Mutating a nanobody against a PadR family regulator

The target is a PadR family transcriptional regulator from Bacillota.

Target sequence: MQLSQFPQFEIIILHLLKQQDFSGEHIYQILNKHFQIIEGDILISLFFLQDTHLISSYSLENIVFYHIEDPGLVRYTTLKREYQNIHQSMEALFQNEKTKIQ

Starting nanobody, with both chains numbered sequentially: QVQLVESGGGLVQAGGSLRLSCAASGRTDSIVVLAWFRRAPGKEREFVAAILVSGGRTYYTDSVKGRFTISRDHAKNTVSLQMNSLRPEDTAVYYCAAITEHFTSESQYASWGQGTRVTVSA

Predicted starting complex, target first:
Amino acid sequence: MQLSQFPQFEIIILHLLKQQDFSGEHIYQILNKHFQIIEGDILISLFFLQDTHLISSYSLENIVFYHIEDPGLVRYTTLKREYQNIHQSMEALFQNEKTKIQ
Amino acid sequence: QVQLVESGGGLVQAGGSLRLSCAASGRTDSIVVLAWFRRAPGKEREFVAAILVSGGRTYYTDSVKGRFTISRDHAKNTVSLQMNSLRPEDTAVYYCAAITEHFTSESQYASWGQGTRVTVSA
């Protein structure tokens, strides 16, 4: 079974690019420290984000760099809020664990 | 440096099936991702499915999950899209795409085929 990780890669890539522009290789190296990924995972994610106009790219000395655009910032804010809402809901449920649940 | 030729499009009734094929030629050893995109009349091109050459991991847009299957024949340098349970909204020109070699300006090109038309009638 092949699983898509577009939501995880999407928010994380947008988060990194909100901080500064990165090359694709830099993004791959950062993400590979935290996830077991291959370069193709990052290439397809970057292509999708660029094709949907959330990020743009430019070339500097034959290296492609990525830049987050305003739609990408809006998308990032939405994704981050959704993640935070899930996290808060889970914490509330875990805190009620001591109460006998009916 | 990569040439892509799609085939298998046509007219089909809703609920039917089609299998699209894309033959890659030229400098195919540099391909990292093979993908299908589509463009419906009056709409922007949208992602449909992709397969990574290394490892064979696949990706699908939500509207086609469970109905479409992307697969690759390494020996024939082809990628296929099996489309089942077709709907009128799947009507589009389907394009094969190849993403070649990573992380340099020359190797991040998507090479595109000319497209194959799929028409799904009610």

All structures and binding effects here are computed, not measured, and may be mistaken.

Round 1. What does Phe103Arg/Glu106Trp/Ser107Asp/Gln108Leu do in the nanobody's CDR3?

Prediction: It ranks higher and becomes the reference, the design that subsequent mutations build on and are compared with. The start has no reliable binding mode, but now Trp106 lies against target Gly24, Glu25, Tyr28, Glu39, Ile42, Leu43 and Leu46, with a backbone hydrogen bond to target Tyr66. Asp107 meets target Val64, Leu108 meets target Leu43 and Phe47, and Arg103 makes no lasting contact. The added nonpolar surface probably helps, though no mutation is isolated.

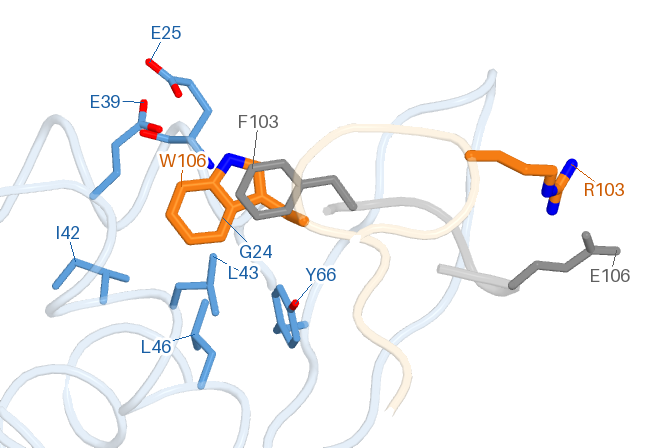
Glu106Trp and Phe103Arg (old side chains gray, new orange), with target residues including Glu39 and Leu43 in blue. Each close-up shows one of several predicted models, with close polar atoms joined by dashes; a bond that most other predictions lack is treated as absent in the text.

Round 2. How does Glu101Phe/Thr104Ala in CDR3 fare?

Prediction: The calculation favors it, and it becomes the reference. Phe101 rests on target Leu43, which glutamate only grazed, plausibly a better hydrophobic match. Ala104 stays peripheral. Arg103 gains a salt bridge to target Glu39 and Ser105 a backbone hydrogen bond to target Val64, while Trp106 loses target Ile42, Leu46 and Tyr66.

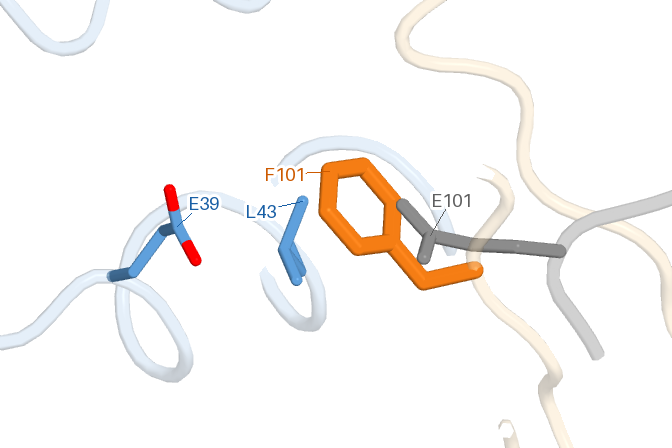
Glu101Phe beside target Glu39 and Leu43.

Round 3. What follows from Val33Ile/Leu52Ile/Phe101Glu/Arg103Phe, spanning all three CDRs?

Prediction: It ranks lower. Position 101 loses target Leu43, position 103 its salt bridge, and position 52 target Ile38 and Ile44. These losses apparently outweigh new contacts by Ile33 and Trp106.

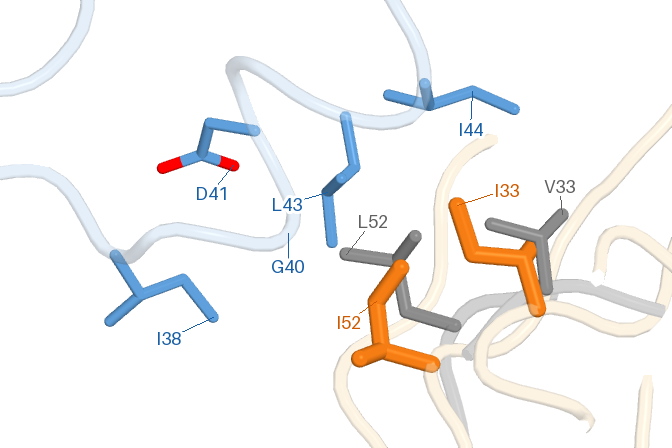
Leu52Ile and Val33Ile near target Gly40, Leu43 and Ile44.

Round 4. What about Ile99Leu/Arg103Asn/Ser105Trp in CDR3?

Prediction: Predicted binding is far weaker, with no dependable placement on the target. In the reference, these positions contact target Phe47, Glu39 and Asn62, respectively. Removing the charge at 103 or adding bulk at 105 could be responsible.

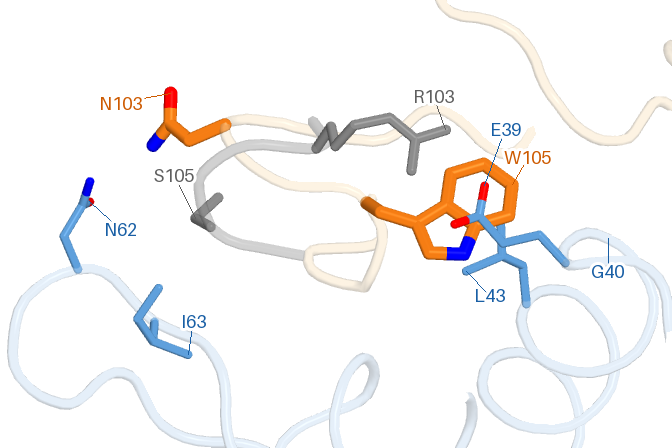
Ser105Trp and Arg103Asn overlaid on the reference pose, near target Glu39 and Asn62.

Round 5. How does Val33Ile/His102Asn/Arg103Phe/Ala104Leu, in CDR1 and CDR3, compare?

Prediction: It is strongly disfavored, and the docking becomes uncertain. His102 and Ala104 had little contact to lose, so the missing salt bridge to target Glu39 is a plausible but unproven cause.

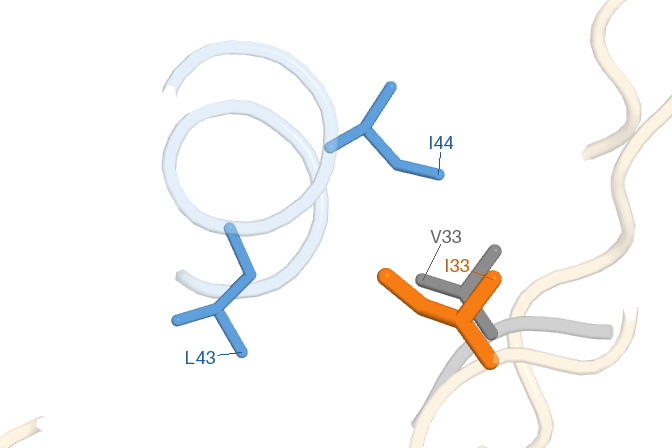
Val33Ile beside target Leu43 and Ile44.

Round 6. What does Phe101Lys do alone?

Prediction: It is computed to be highly unfavorable. Lys101 still touches target Leu43 and pairs with target Glu39, but Arg103 loses that same partner. The lysine seems to displace an existing salt bridge while giving up an aromatic surface.

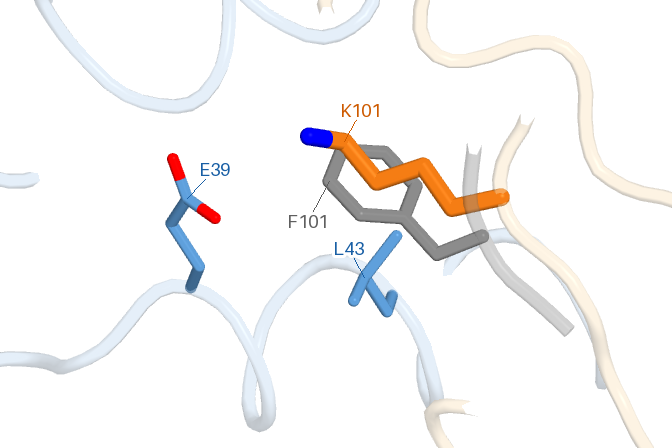
Phe101Lys beside target Glu39 and Leu43.

Round 7. Where does Ala50Met/Arg57Phe/Ser105Val, in CDR2 and CDR3, rank?

Prediction: It ranks far lower, without a reliable complex. Phenylalanine cannot keep Arg57's salt bridge to target Asp41. Larger side chains at 50 and 105 might also crowd target Ile44 and Asn62.

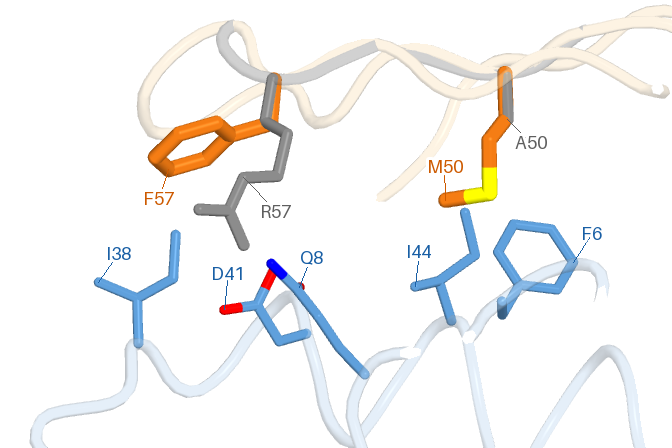
Arg57Phe and Ala50Met overlaid on the reference pose, near target Asp41 and Ile44.

Round 8. What is the effect of Val32Leu/Phe101Tyr/Arg103Lys in CDR1 and CDR3?

Prediction: It is predicted to be strongly deleterious, leaving no trustworthy binding mode. Val32 and Phe101 both leaned on target Leu43, and Arg103 paired with target Glu39. Each mutation is conservative, which suggests that this patch is sensitive to shape as well as chemical class.

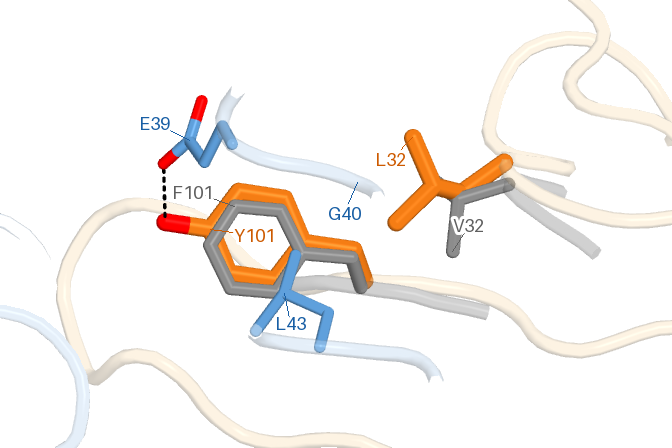
Phe101Tyr and Val32Leu near target Glu39, Gly40 and Leu43.

Round 9. What happens with Ser105Gly in CDR3?

Prediction: Predicted binding is weaker. The backbone hydrogen bond to target Val64 survives, but contact with target Asn62 goes. Glycine may also make the loop more flexible and costlier to order.

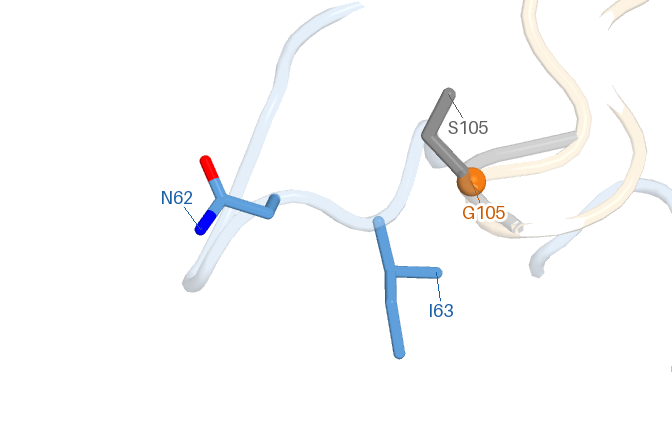
Ser105Gly beside target Asn62 and Ile63.

Round 10. How does Val33Ile/Ile99Val/Thr100His, in CDR1 and CDR3, fare?

Prediction: It is computed to be favorable and becomes the reference. The longer Ile33 keeps target Ile44 and reaches target Leu43, Val99 retains target Phe47, and position 100 remains unengaged. Leu108 gains target Leu46, while Val32 loses target Leu43 and Leu52 loses target Ile44. Ile33 may improve hydrophobic packing, but it also appeared in disfavored combinations and cannot take sole credit.

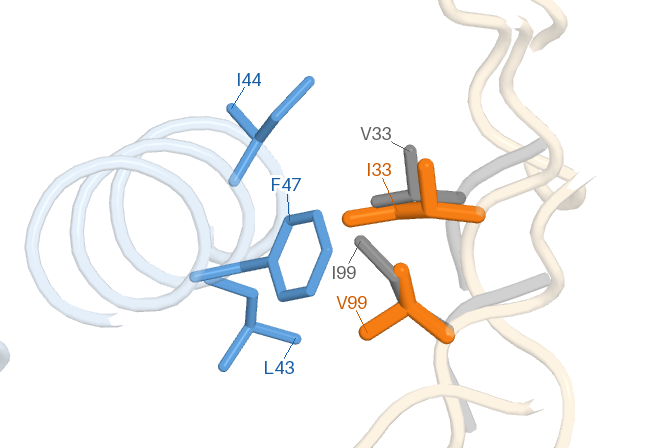
Val33Ile and Ile99Val near target Leu43, Ile44 and Phe47.

Round 11. What does Tyr109Arg do in CDR3?

Prediction: It ranks higher and is carried forward. Neither residue contacts the target consistently, and Leu108 loses target Leu46, so the contacts do not explain the gain.

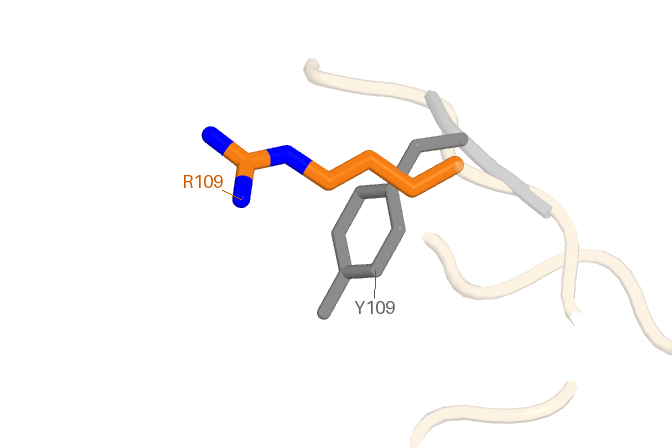
Tyr109Arg, with no target residue close enough to draw.

Round 12. How does Val99Ile/Ala104Leu/Asp107Ser in CDR3 compare?

Prediction: It is predicted to be about neutral, so the reference stays. Position 99 keeps target Phe47, 107 keeps target Val64, and 104 still just brushes target Asn62 and Ile63. These positions appear to have some latitude.

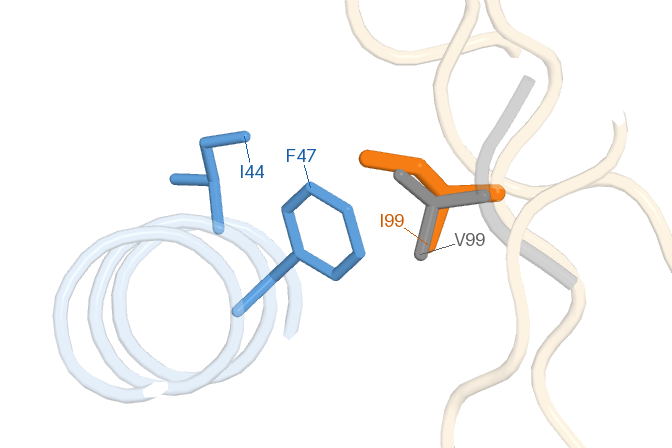
Val99Ile near target Ile44 and Phe47.

Round 13. What about Leu52Ile/Val99Ile/Arg103Phe/Ala110Pro in CDR2 and CDR3?

Prediction: The calculation strongly disfavors it and cannot place it reliably. Leu52 touched target Gly40, and Val99 and Ala110 touched target Phe47. Possible causes include losing Arg103's salt bridge and constraining the backbone with proline.

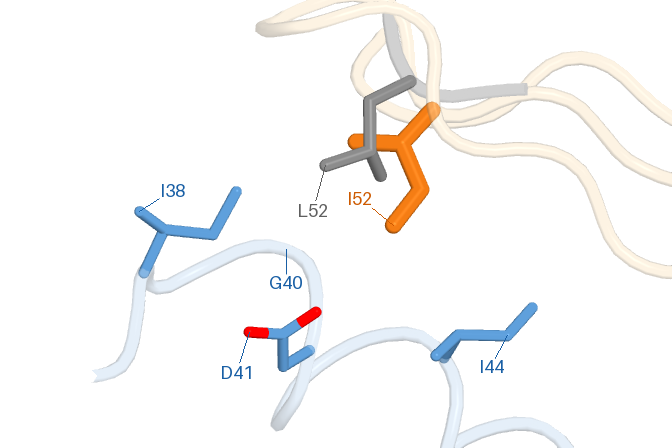
Leu52Ile near target Ile38, Gly40 and Ile44.

Round 14. What follows from Trp106Tyr in CDR3?

Prediction: It ranks lower. Tyrosine keeps most of tryptophan's contacts and adds a hydrogen bond to target Glu39, but no longer reaches target Tyr28. The larger indole probably fills this site better.

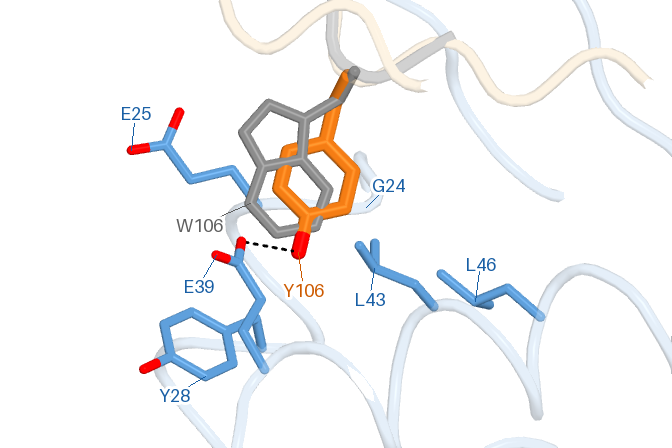
Trp106Tyr among target Glu25, Tyr28, Glu39 and Leu43.

Round 15. What is the effect of Leu108Ile in CDR3?

Prediction: Predicted binding is essentially unchanged, and leucine stays. Isoleucine keeps target Leu43 and adds target Leu46, suggesting that either aliphatic shape suits this nonpolar surface.

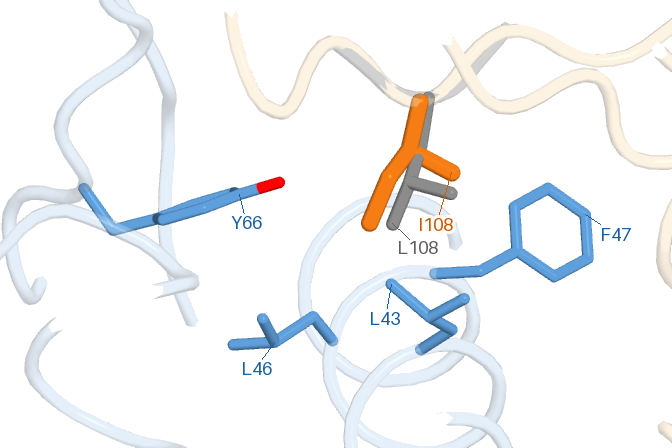
Leu108Ile near target Leu43, Leu46 and Phe47.

Round 16. How does Arg57Lys/Tyr59Ala/Trp106Leu, in CDR2 and CDR3, fare?

Prediction: It is computed to be very unfavorable, and no dependable complex emerges. Tyr59 lay against target Phe6, Gln8 and Ile44 and hydrogen-bonded to target Asp41, which is also Arg57's partner. Lysine preserves the charge, but stripping aromatic rings from both loops probably removes too much packing.

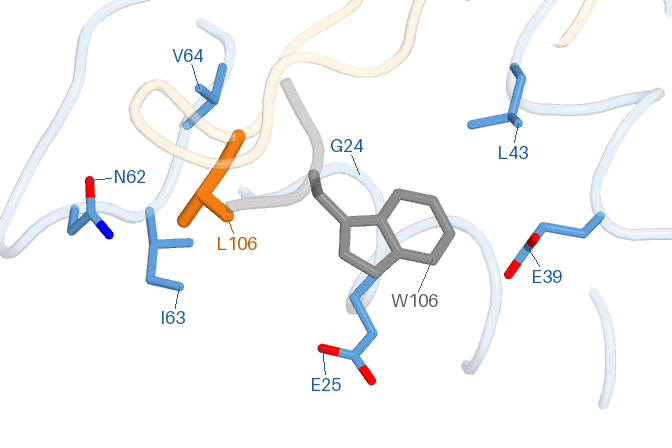
Trp106Leu overlaid on the reference pose, near target Glu25, Glu39 and Leu43.

Round 17. What does Ala50Gly/Val99Asp do in CDR2 and CDR3?

Prediction: It is disfavored by the calculation. Position 50 still grazes target Ile44 and 99 still meets target Phe47, so lost contacts are not the explanation. Partly burying a carboxylate against that ring may be costly.

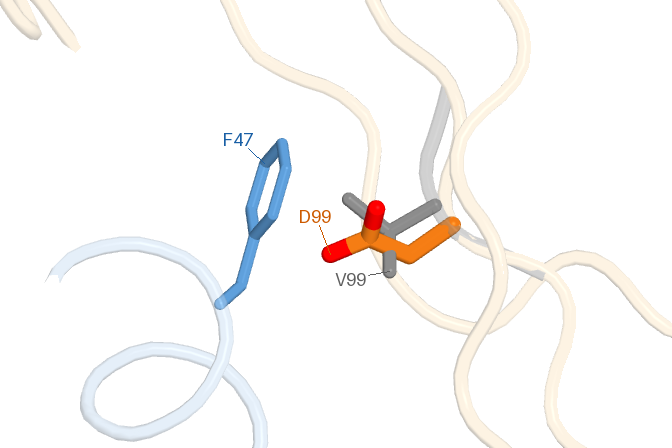
Val99Asp beside target Phe47.

Round 18. Where does Arg57Ser/Phe101Leu/His102Asp/Ala110Pro, in CDR2 and CDR3, rank?

Prediction: It ranks lower. Leu101 keeps target Leu43, Pro110 keeps target Phe47, and position 102 remains unengaged. Ser57 loses both target Ile38 and the salt bridge to target Asp41, a likely though not isolated cause.

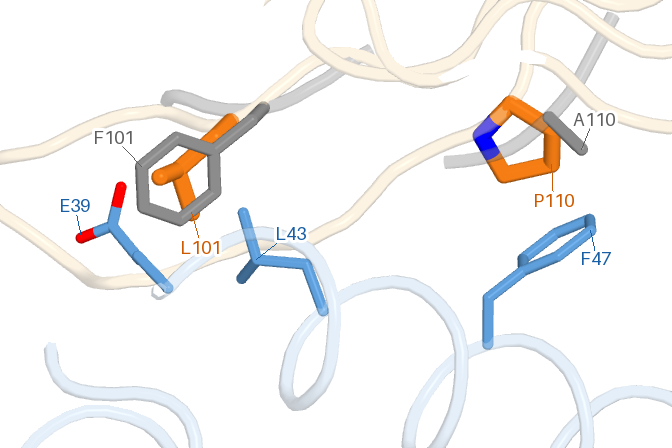
Phe101Leu and Ala110Pro near target Glu39, Leu43 and Phe47.

The best design is the reference from round 11, which combines the mutations of rounds 1, 2, 10 and 11 and ranks far above the start, with a confidently modelled interface.

Final sequence: QVQLVESGGGLVQAGGSLRLSCAASGRTDSIVILAWFRRAPGKEREFVAAILVSGGRTYYTDSVKGRFTISRDHAKNTVSLQMNSLRPEDTAVYYCAAVHFHRASWDLRASWGQGTRVTVSA

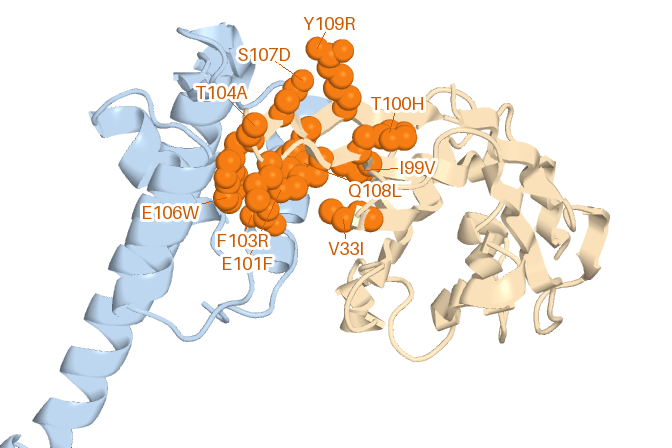
The final complex, with the target pale blue, the nanobody pale orange and side chains that differ from the start as orange spheres.

The predictions favor a binder that covers the helical patch of target Leu43, Ile44 and Phe47 with nonpolar side chains, here Ile33, Val99, Phe101, Leu108 and Ala110, and extends a large aromatic, Trp106, toward target Tyr28. Around this core, Arg103 pairs with target Glu39, Arg57 and Tyr59 engage target Asp41, and Ser105 bonds through its backbone to the target strand at Val64. The nanobody framework adds contacts that no mutation tests: Phe37 and Trp112 with target Phe47, its own Phe47 with target Phe6 and Phe48, and Arg45 with target Asp51.

Single mutations argue against lysine at binder position 101, glycine at 105 and tyrosine at 106, and for arginine at 109. Less directly, combinations argue against replacing Arg57 or Arg103, enlarging Ser105 or placing an acid at 99. Binder positions 104, 107 and 108 appear more tolerant.